Nanobody variants against a HIT domain-containing protein

Our target is a HIT domain-containing protein, or possibly one domain of it: MEDCIFCKIIRGEIPAKKEYETDSIFVFHDITPQAPIHLLIIPKAHIKSMNEIDSLDPKVIHQIFEVIPELAKKNGIFEKGYRVVNNCGTYGGQTVGHLHFHLLGGRHLQWPPG

Our starting binder is this nanobody: EVQVVESGGGLVQPGGSLRLSCAASGFTYDPLLTPIAWYRQAPGNQHERVAIIYFYDITMYPDSVKGRFTISRDNAKNTGYLQMNSLKSEDTAVYYCARGGPWASSKSDFKYWGQGTQVTVSS

The two are predicted to dock like this:
């Protein structure tokens, strides 16, 4: 997707602090972190949001969730816990039209969300 | 309240230059990390992006203006600039400055727009 910032990052056109990458997923640090650990986990395939999840290969969906515990271990947030967030649409606070999951940790996270 | 105000438009002869300014206020984002984009619209046309400056001062331009237009910014003043050189009649349009959050890139990502400044390139 030519105009998508996350697609530009995947293609290396805009730099990002890469954490992990496979043929199908890309993981990088948010440039405005909201917690001591704030990673973005995205499919390389461009889909706009969770509402279009049926167009994403189920194996890629599985891989996205499969890597989360390993990312948590690597970043020291496995034992105390973390939060995974997907924002969808305006009321969900989605600001980038490319499916992404936030991995947040390294501090006490408050309830209610948001 | 976030405000975005363009200035610097006017009438200029072909081959001339203009410098547009985009002053923003009320942002809570770090100015170094928020993109600034310039769009233009001539009557009957869709908006065309003519310049964008991303976080870390990465700039991009379409072929129609590359080499003639330069985007820059002064983060201390929270102000963006568009230097337009070698102006042509086809550059005649209303020019809009657009601002958004750090990840803004596509047109719909930009939530804050100025009212526009007219640029007319004519003999």
């Amino acid at each position: 997707m030519e105009d998508c910032i996350f697609c530009k990052i995947i293609r290396g056109e805009i730099p990002a602090k890469k954490e992990y990458e496979t043929d199908s997923i890309f993981v990088f640090h948010d440039i405005t972190p909201q917690a001591p650990i704030h990673l973005l986990i995205i499919p390389k395939a461009h889909i706009k949001s969770m509402n279009e999840i049926d167009s994403l290969d189920p194996k890629v969906i599985h891989q996205i969730f499969e890597v989360i515990p390993e990312l948590a271990k690597k970043n020291g947030i496995f034992e105390k816990g973390y939060r995974v967030v997907n924002n969808c649409g305006t009321y969900g606070g989605q600001t980038v039209g490319h499916l992404h999951f936030h991995l947040l940790g390294g501090r006490h996270l408050q309830w209610p969300p948001g | 309240e976030v405000q975005v105000v363009e200035s610097g438009g006017g009438l200029v002869q072909p081959g001339g230059s203009l410098r547009l300014s985009c002053a923003a206020s009320g942002f809570t984002y770090d100015p170094l990390l928020t993109p600034i984009a310039w769009y233009r619209q001539a009557p009957g046309n869709q908006h065309e992006r003519v310049a964008i400056i991303y976080f870390y001062d990465i700039t991009m331009y379409p072929d129609s203006v590359k080499g003639r237009f330069t985007i820059s910014r002064d983060n201390a003043k929270n102000t963006g600039y568009l230097q337009m050189n070698s102006l042509k009649s086809e550059d005649t349009a209303v020019y809009y400055c657009a601002r958004g959050g750090p990840w803004a890139s596509s047109k719909s990502d930009f939530k804050y727009w100025g009212q526009g400044t007219q640029v007319t390139v004519s003999s």

The site is a hydrophobic surface formed by the target's helical Ile5, Phe6 and Ile9, its strand residues Phe28 and Leu40, and its loop residues Ile14, Pro15, Ile31 and Val96. Target Asp3 and Lys8 add charge. The nanobody meets this surface mainly through its CDR2 and CDR3 loops. Numbering runs sequentially along each chain, with no antibody scheme. All the structures and binding effects here are computed, and none is measured.

We begin with Leu33Trp, Ile58Tyr and Ser105Ile together. In CDR1, Leu33 grazes target Ile31 and Thr32, while in CDR2, Ile58 rests on target Ile14 and Pro15. In CDR3, Ser105 touches target Ile5 and hydrogen-bonds to the backbone of Asp3. Predicted affinity falls sharply, and no reliable bound structure emerges. Added bulk or the lost serine hydroxyl could be responsible, but we cannot separate them.

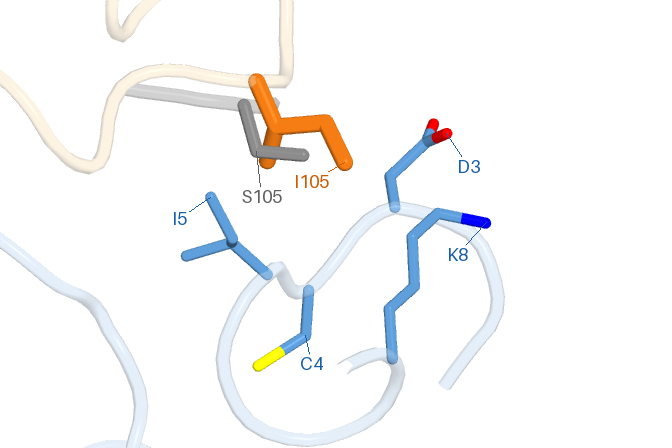
Ser105Ile beside target Asp3, Ile5 and Lys8, with the old side chain in gray, the new one in orange and the target's residues in blue. In every panel, a dashed line is a polar contact in that particular model; some don't hold up in repeat predictions, and the text doesn't count them.

The next variant combines Pro102Gln, Trp103Leu and Ser105Ala, all in CDR3. Pro102 lies against target Ile31 and Thr32, and Ser105 bonds to the Asp3 backbone. Trp103 spreads across target Ile5, Phe6, Ile9, Phe28, Asp30, Ile31, Leu40 and Val96. This variant underperforms the start by a wide margin in silico and cannot be placed with confidence. Losing the broad tryptophan ring is a plausible cause, though either other replacement may contribute.

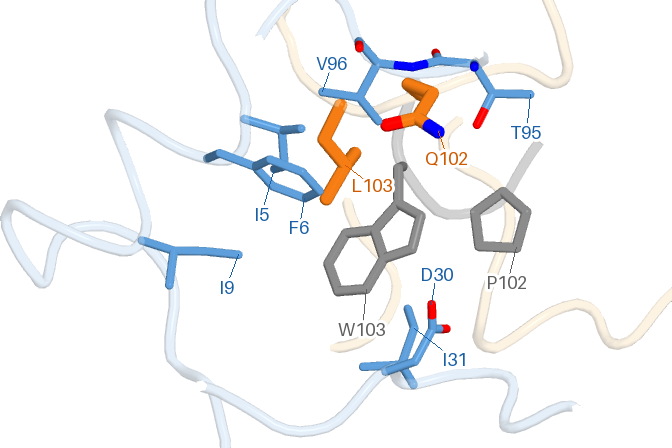
Trp103Leu and Pro102Gln, overlaid on the starting pose, with target Ile5, Phe6, Ile31 and Val96.

Pro102Trp, Trp103Ile and Ser105Met alter the same contacts, putting a large ring beside target Ile31 and Thr32 and a branched chain on the hydrophobic surface. The modelled interaction gets much weaker, with no dependable pose. Apparently a tryptophan next door cannot stand in for the one at 103, at least in this combination.

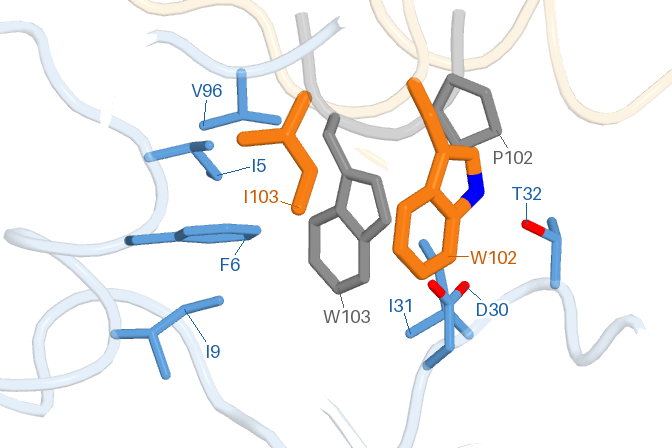
Trp103Ile and Pro102Trp, overlaid on the starting pose, with target Phe6, Ile31, Thr32 and Val96.

Now take Met60Ile, Ser105Asn and Asp109Gly. Met60, in CDR2, leans on target Lys8 and Ile14, Ser105 meets target Asp3 and Ile5, and Asp109, in CDR3, just brushes target Thr95. Predicted affinity falls steeply. The binding geometry is too uncertain for contacts to explain the loss, and the starting design remains the current lead.

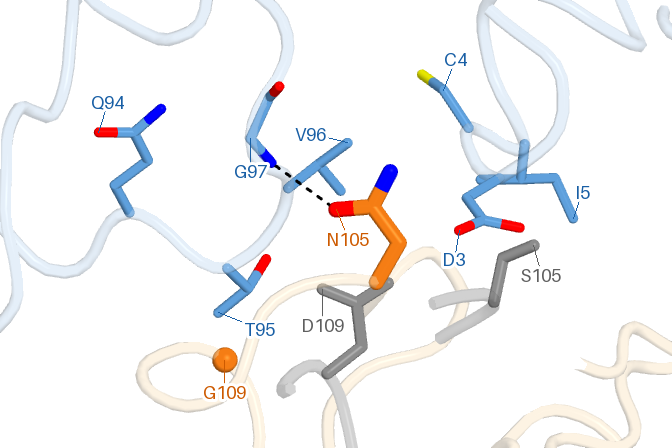
Ser105Asn and Asp109Gly with target Asp3, Ile5, Thr95 and Gly97.

What about Trp103Leu alone? This exchanges the ring covering target Phe6, Phe28 and their neighbours for a smaller hydrophobic group. In silico, the variant underperforms badly, and its position on the target becomes uncertain. This time we can assign the loss to one replacement. Hydrophobicity alone seems insufficient at 103, probably because leucine lacks the reach and flat face of a ring.

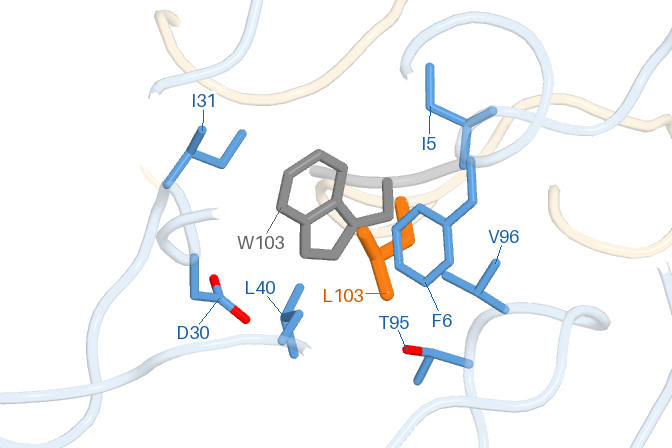
Trp103Leu, overlaid on the starting pose, with target Ile5, Phe6, Ile31 and Leu40.

Trp103Tyr exchanges that same tryptophan, with its broad hydrophobic contacts, for a smaller ring bearing a hydroxyl. Predicted affinity rises, and this variant becomes the current lead. Tyr103 keeps target Ile5, Phe6, Ile9, Phe28, Ile31 and Leu40, gives up Asp30 and Val96, and adds a hydrogen bond to the Ile31 backbone. Nearby, binder Leu33 settles onto target Ile31 and Thr32, and binder Tyr56 gains contact with Ile31 as Pro102 loses it. The likely advantage is aromatic packing combined with a polar anchor.

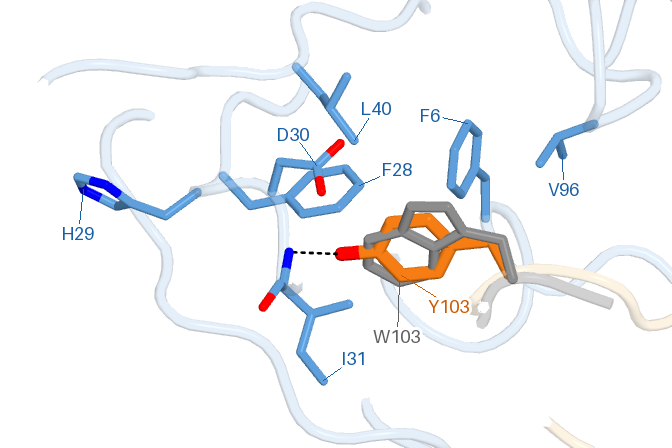
Trp103Tyr among target Phe6, Phe28, Ile31 and Leu40.

With Tyr103 carried forward, we turn to Phe55Ile in CDR2, where the phenylalanine touches target Ile5, Ile14 and Ile31. The modelled interaction gets far weaker. Ile55 retains Ile14 and Ile31 but no longer reaches Ile5. Binder Tyr56 picks up target Pro15, while binder Ser106 still touches target Asp3 but loses its hydrogen bond there. A flat ring probably fills the space among these isoleucines better than a short, branched chain.

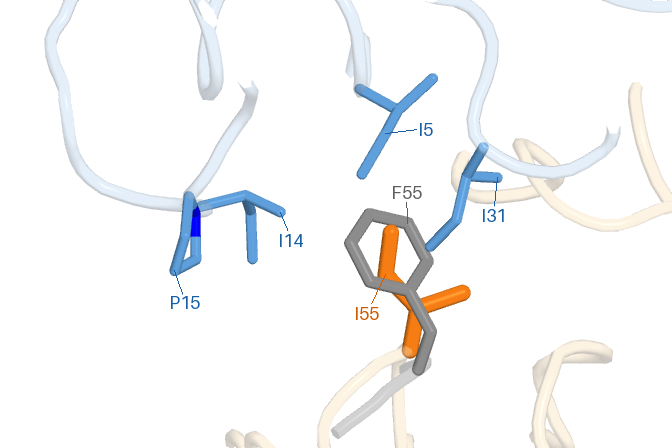
Phe55Ile with target Ile5, Ile14, Pro15 and Ile31.

Another variant brings together Tyr56Ile, Tyr103Ile and Asp109Ser. Tyr56 rests on target Ile31, Tyr103 covers the hydrophobic surface and bonds to the Ile31 backbone, and Asp109 skims target Thr95, Val96 and Gly97. It heavily underperforms the current lead in silico, giving no trustworthy complex. Removing the ring at 103 is a likely contributor, given the leucine result, but its share is not isolated.

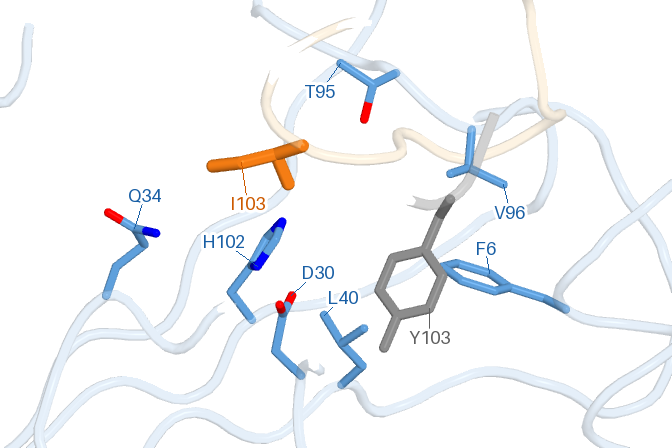
Tyr103Ile, overlaid on the lead's pose, with target Phe6, Asp30, Leu40 and Val96.

Next come Leu32Glu, Phe55Tyr and Ser105Asp. Binder Leu32, in CDR1, has no persistent target contact. Phe55 sits among target Ile5, Ile14 and Ile31, and Ser105 touches Ile5 and bonds to the Asp3 backbone. The modelled interaction gets stronger, so all three replacements enter the current lead.

Tyr55 lets go of target Ile5, keeps Ile14 and Ile31, and hydrogen-bonds to the Pro15 backbone. Asp105 stays against target Ile5, bonds to its backbone and forms a salt bridge with Lys8. Glu32 finds no lasting partner. Meanwhile, target Asp3 loses both its salt bridge to binder Arg49 and its hydrogen bond to binder Ser106. The new polar contacts plausibly outweigh these losses, although the gain belongs to the set as a whole.

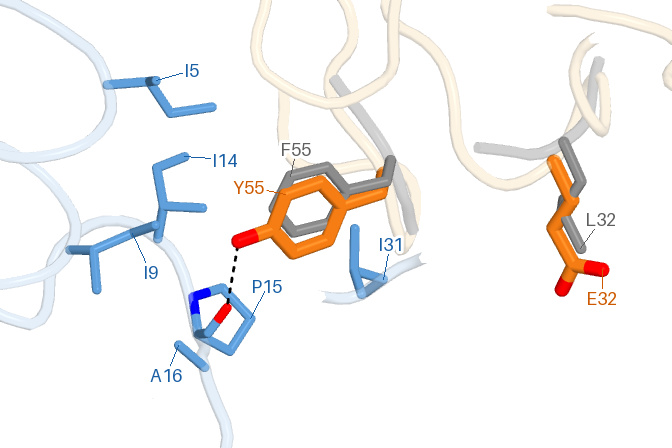
Phe55Tyr and Leu32Glu, shown with target Ile14, Pro15 and Ile31.

On this background, consider Leu33Asn, Tyr103Met and Ser106His. Leu33 lies on target Ile31 and Thr32, and Ser106 only grazes Asp3. Tyr103 now contacts target Ile5, Phe6, Ile31, Leu40 and Val96, with its hydrogen bond intact. We see a large fall in predicted affinity. Met103 holds only Ile5 and Val96 and has no such bond, Asn33 keeps only Ile31, and His106 remains marginal. The reduced coverage at 103 looks like the main cause, though the replacements are confounded.

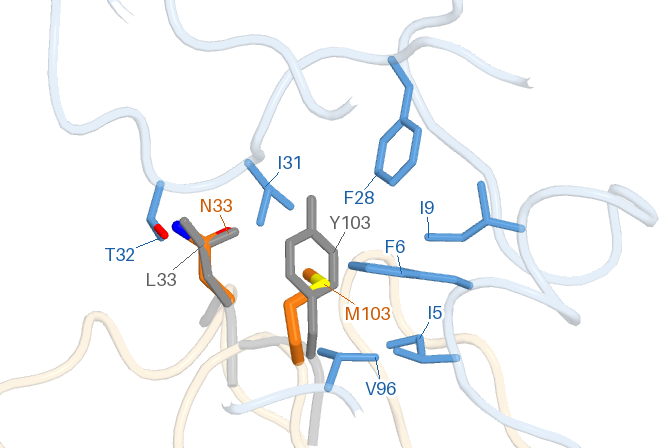
Tyr103Met and Leu33Asn with target Ile5, Phe6, Ile31, Thr32 and Val96.

Ser108Glu adds a negative charge at a CDR3 position with no consistent target contact. Predicted affinity is essentially unchanged, and the current lead keeps its serine. The glutamate finds no steady partner either, which probably explains the indifference.

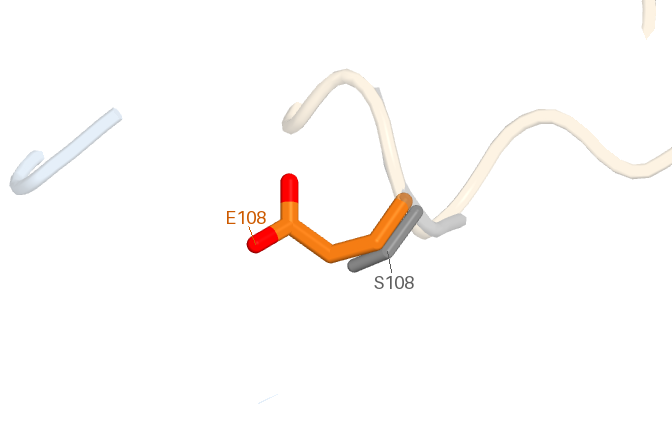
Ser108Glu, with no target residue near enough to be drawn.

The following variant carries Leu33Tyr, Tyr55Thr and Asp105Ser. Leu33 contacts target Ile31 and Thr32, Tyr55 spans Ile14 and Ile31 while bonding to Pro15, and Asp105 engages target Ile5 and Lys8. The modelled interaction becomes much weaker, with no convincing arrangement of the two proteins. Threonine has no ring and serine cannot form a salt bridge, so both may cost something, as may the extra bulk at 33.

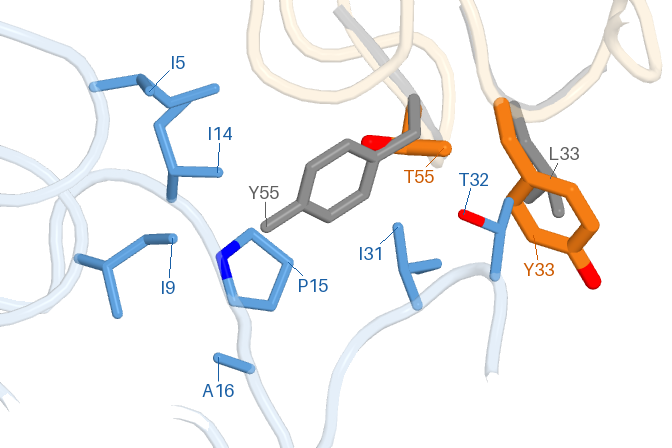
Tyr55Thr and Leu33Tyr, overlaid on the lead's pose, with target Ile14, Pro15, Ile31 and Thr32.

Tyr55Val changes only the tyrosine that lies on target Ile14 and Ile31 and bonds to the Pro15 backbone. Predicted affinity falls a long way. Val55 touches only Ile31, although binder Tyr54 gains contact with target Lys8. Valine appears too short to bridge the two target loops, and its side chain cannot hydrogen-bond.

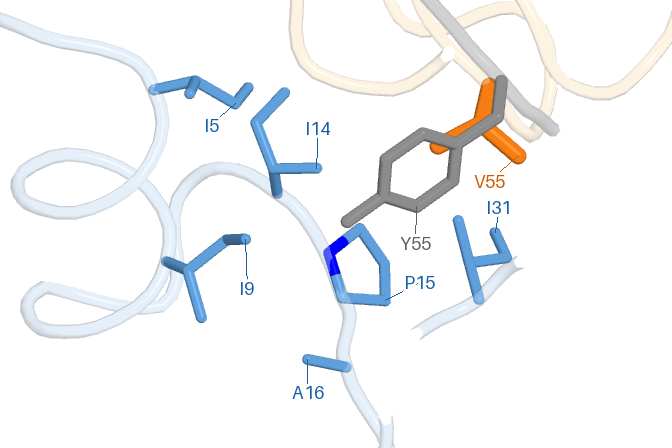
Tyr55Val with target Ile14, Pro15 and Ile31.

Tyr55Arg offers those same target partners a long, charged hydrogen-bond donor. This variant greatly underperforms in silico. Arg55 preserves the bond to Pro15 and the contact with Ile31, but both it and binder Met60 lose target Ile14. So the hydrogen bond seems insufficient without an aromatic ring, and a charge may sit poorly among these isoleucines.

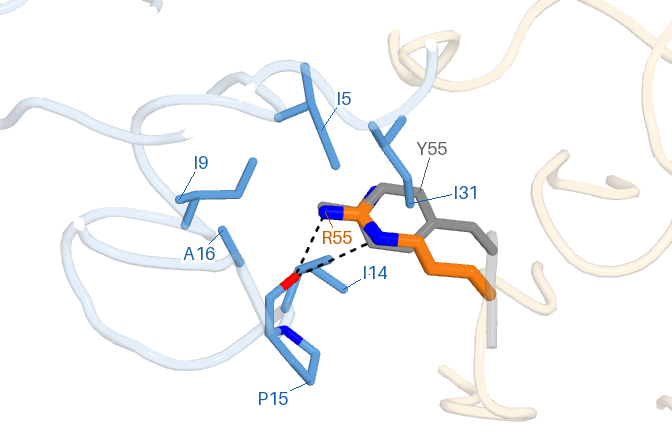
Tyr55Arg beside target Ile14, Pro15 and Ile31.

Now we combine Tyr55Met, Asp105Val and Ser106Arg. Tyr55 engages target Ile14, Pro15 and Ile31, Asp105 holds target Ile5 and Lys8, and Ser106 lightly touches Asp3. The result is a far weaker modelled interaction, without a pose we can interpret. Losing both the ring at 55 and the carboxylate at 105 is a reasonable explanation, though we cannot exclude an effect of the arginine.

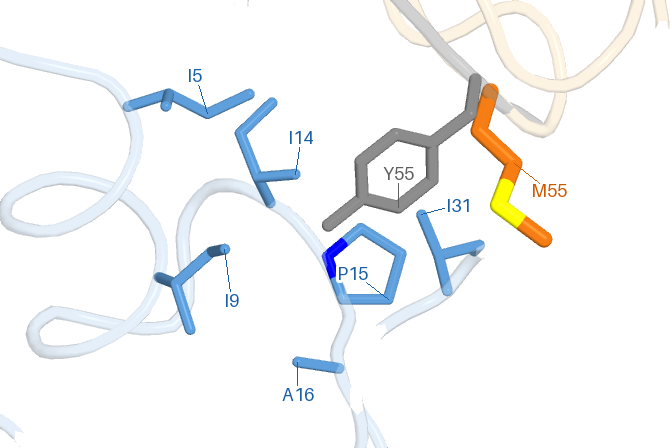
Tyr55Met, overlaid on the lead's pose, with target Ile14, Pro15 and Ile31.

Asp109Glu lengthens, by one methylene group, a CDR3 side chain that only brushes target Thr95. The variant outperforms the current lead in silico and takes its place. Glu109 lies against target Val96 and hydrogen-bonds to the backbone of Gly97. Since the charge is the same, the benefit probably comes from reach.

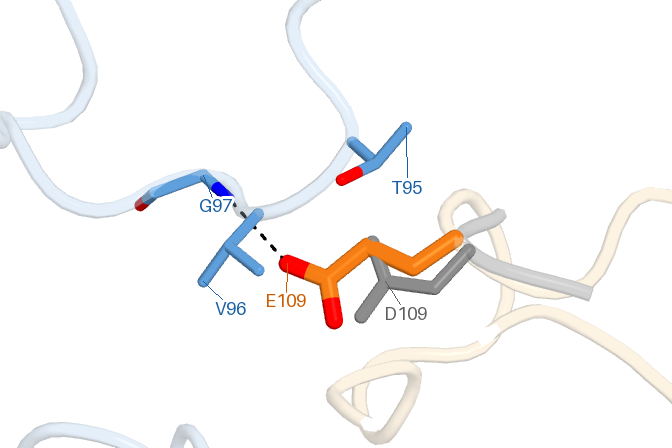
Asp109Glu beside target Thr95, Val96 and Gly97.

Glu109Ser puts a small hydroxyl-bearing side chain where the glutamate meets target Val96 and Gly97. Predicted affinity falls, so Glu109 stays. Ser109 makes only glancing contact with target Thr95, much as aspartate does, which supports the idea that length matters here.

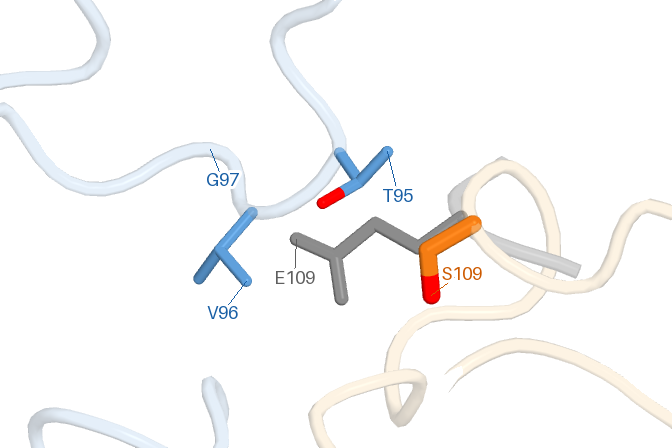
Glu109Ser beside target Thr95, Val96 and Gly97.

The best design overall carries Leu32Glu, Phe55Tyr, Trp103Tyr, Ser105Asp and Asp109Glu. It far outperforms the start in silico, and its interface is predicted with confidence.

Its sequence is: EVQVVESGGGLVQPGGSLRLSCAASGFTYDPELTPIAWYRQAPGNQHERVAIIYYYDITMYPDSVKGRFTISRDNAKNTGYLQMNSLKSEDTAVYYCARGGPYADSKSEFKYWGQGTQVTVSS

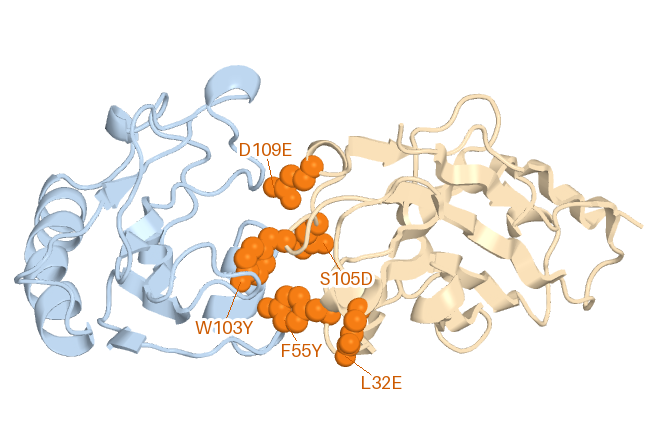
The whole final complex, with the target in pale blue, the binder in pale orange and the side chains that differ from the start as orange spheres.

So what does this target want from a binder? The predictions favor aromatic rings that cover its hydrophobic surface while hydrogen-bonding to its backbone. Binder Tyr103 does this across target Ile5, Phe6, Phe28 and their neighbours, bonding to Ile31. Binder Tyr55 does it between target Ile14 and Ile31, bonding to Pro15. Around them, binder Leu33, Tyr54, Tyr56, Ile58, Met60 and Pro102 supply further packing, though none is varied alone.

The predictions also favor acidic side chains that can reach a partner: Glu109 at the backbone of target Gly97, and Asp105 at target Lys8 and the Ile5 backbone. Remember that Asp105 arrives with Tyr55 and Glu32, so its own contribution is uncertain. Extra charge without a partner, as at 108, brings no predicted gain. The choices to avoid, on this computed evidence, are a short side chain at 109 and, above all, a non-aromatic one at 55 or 103, even when it is hydrophobic.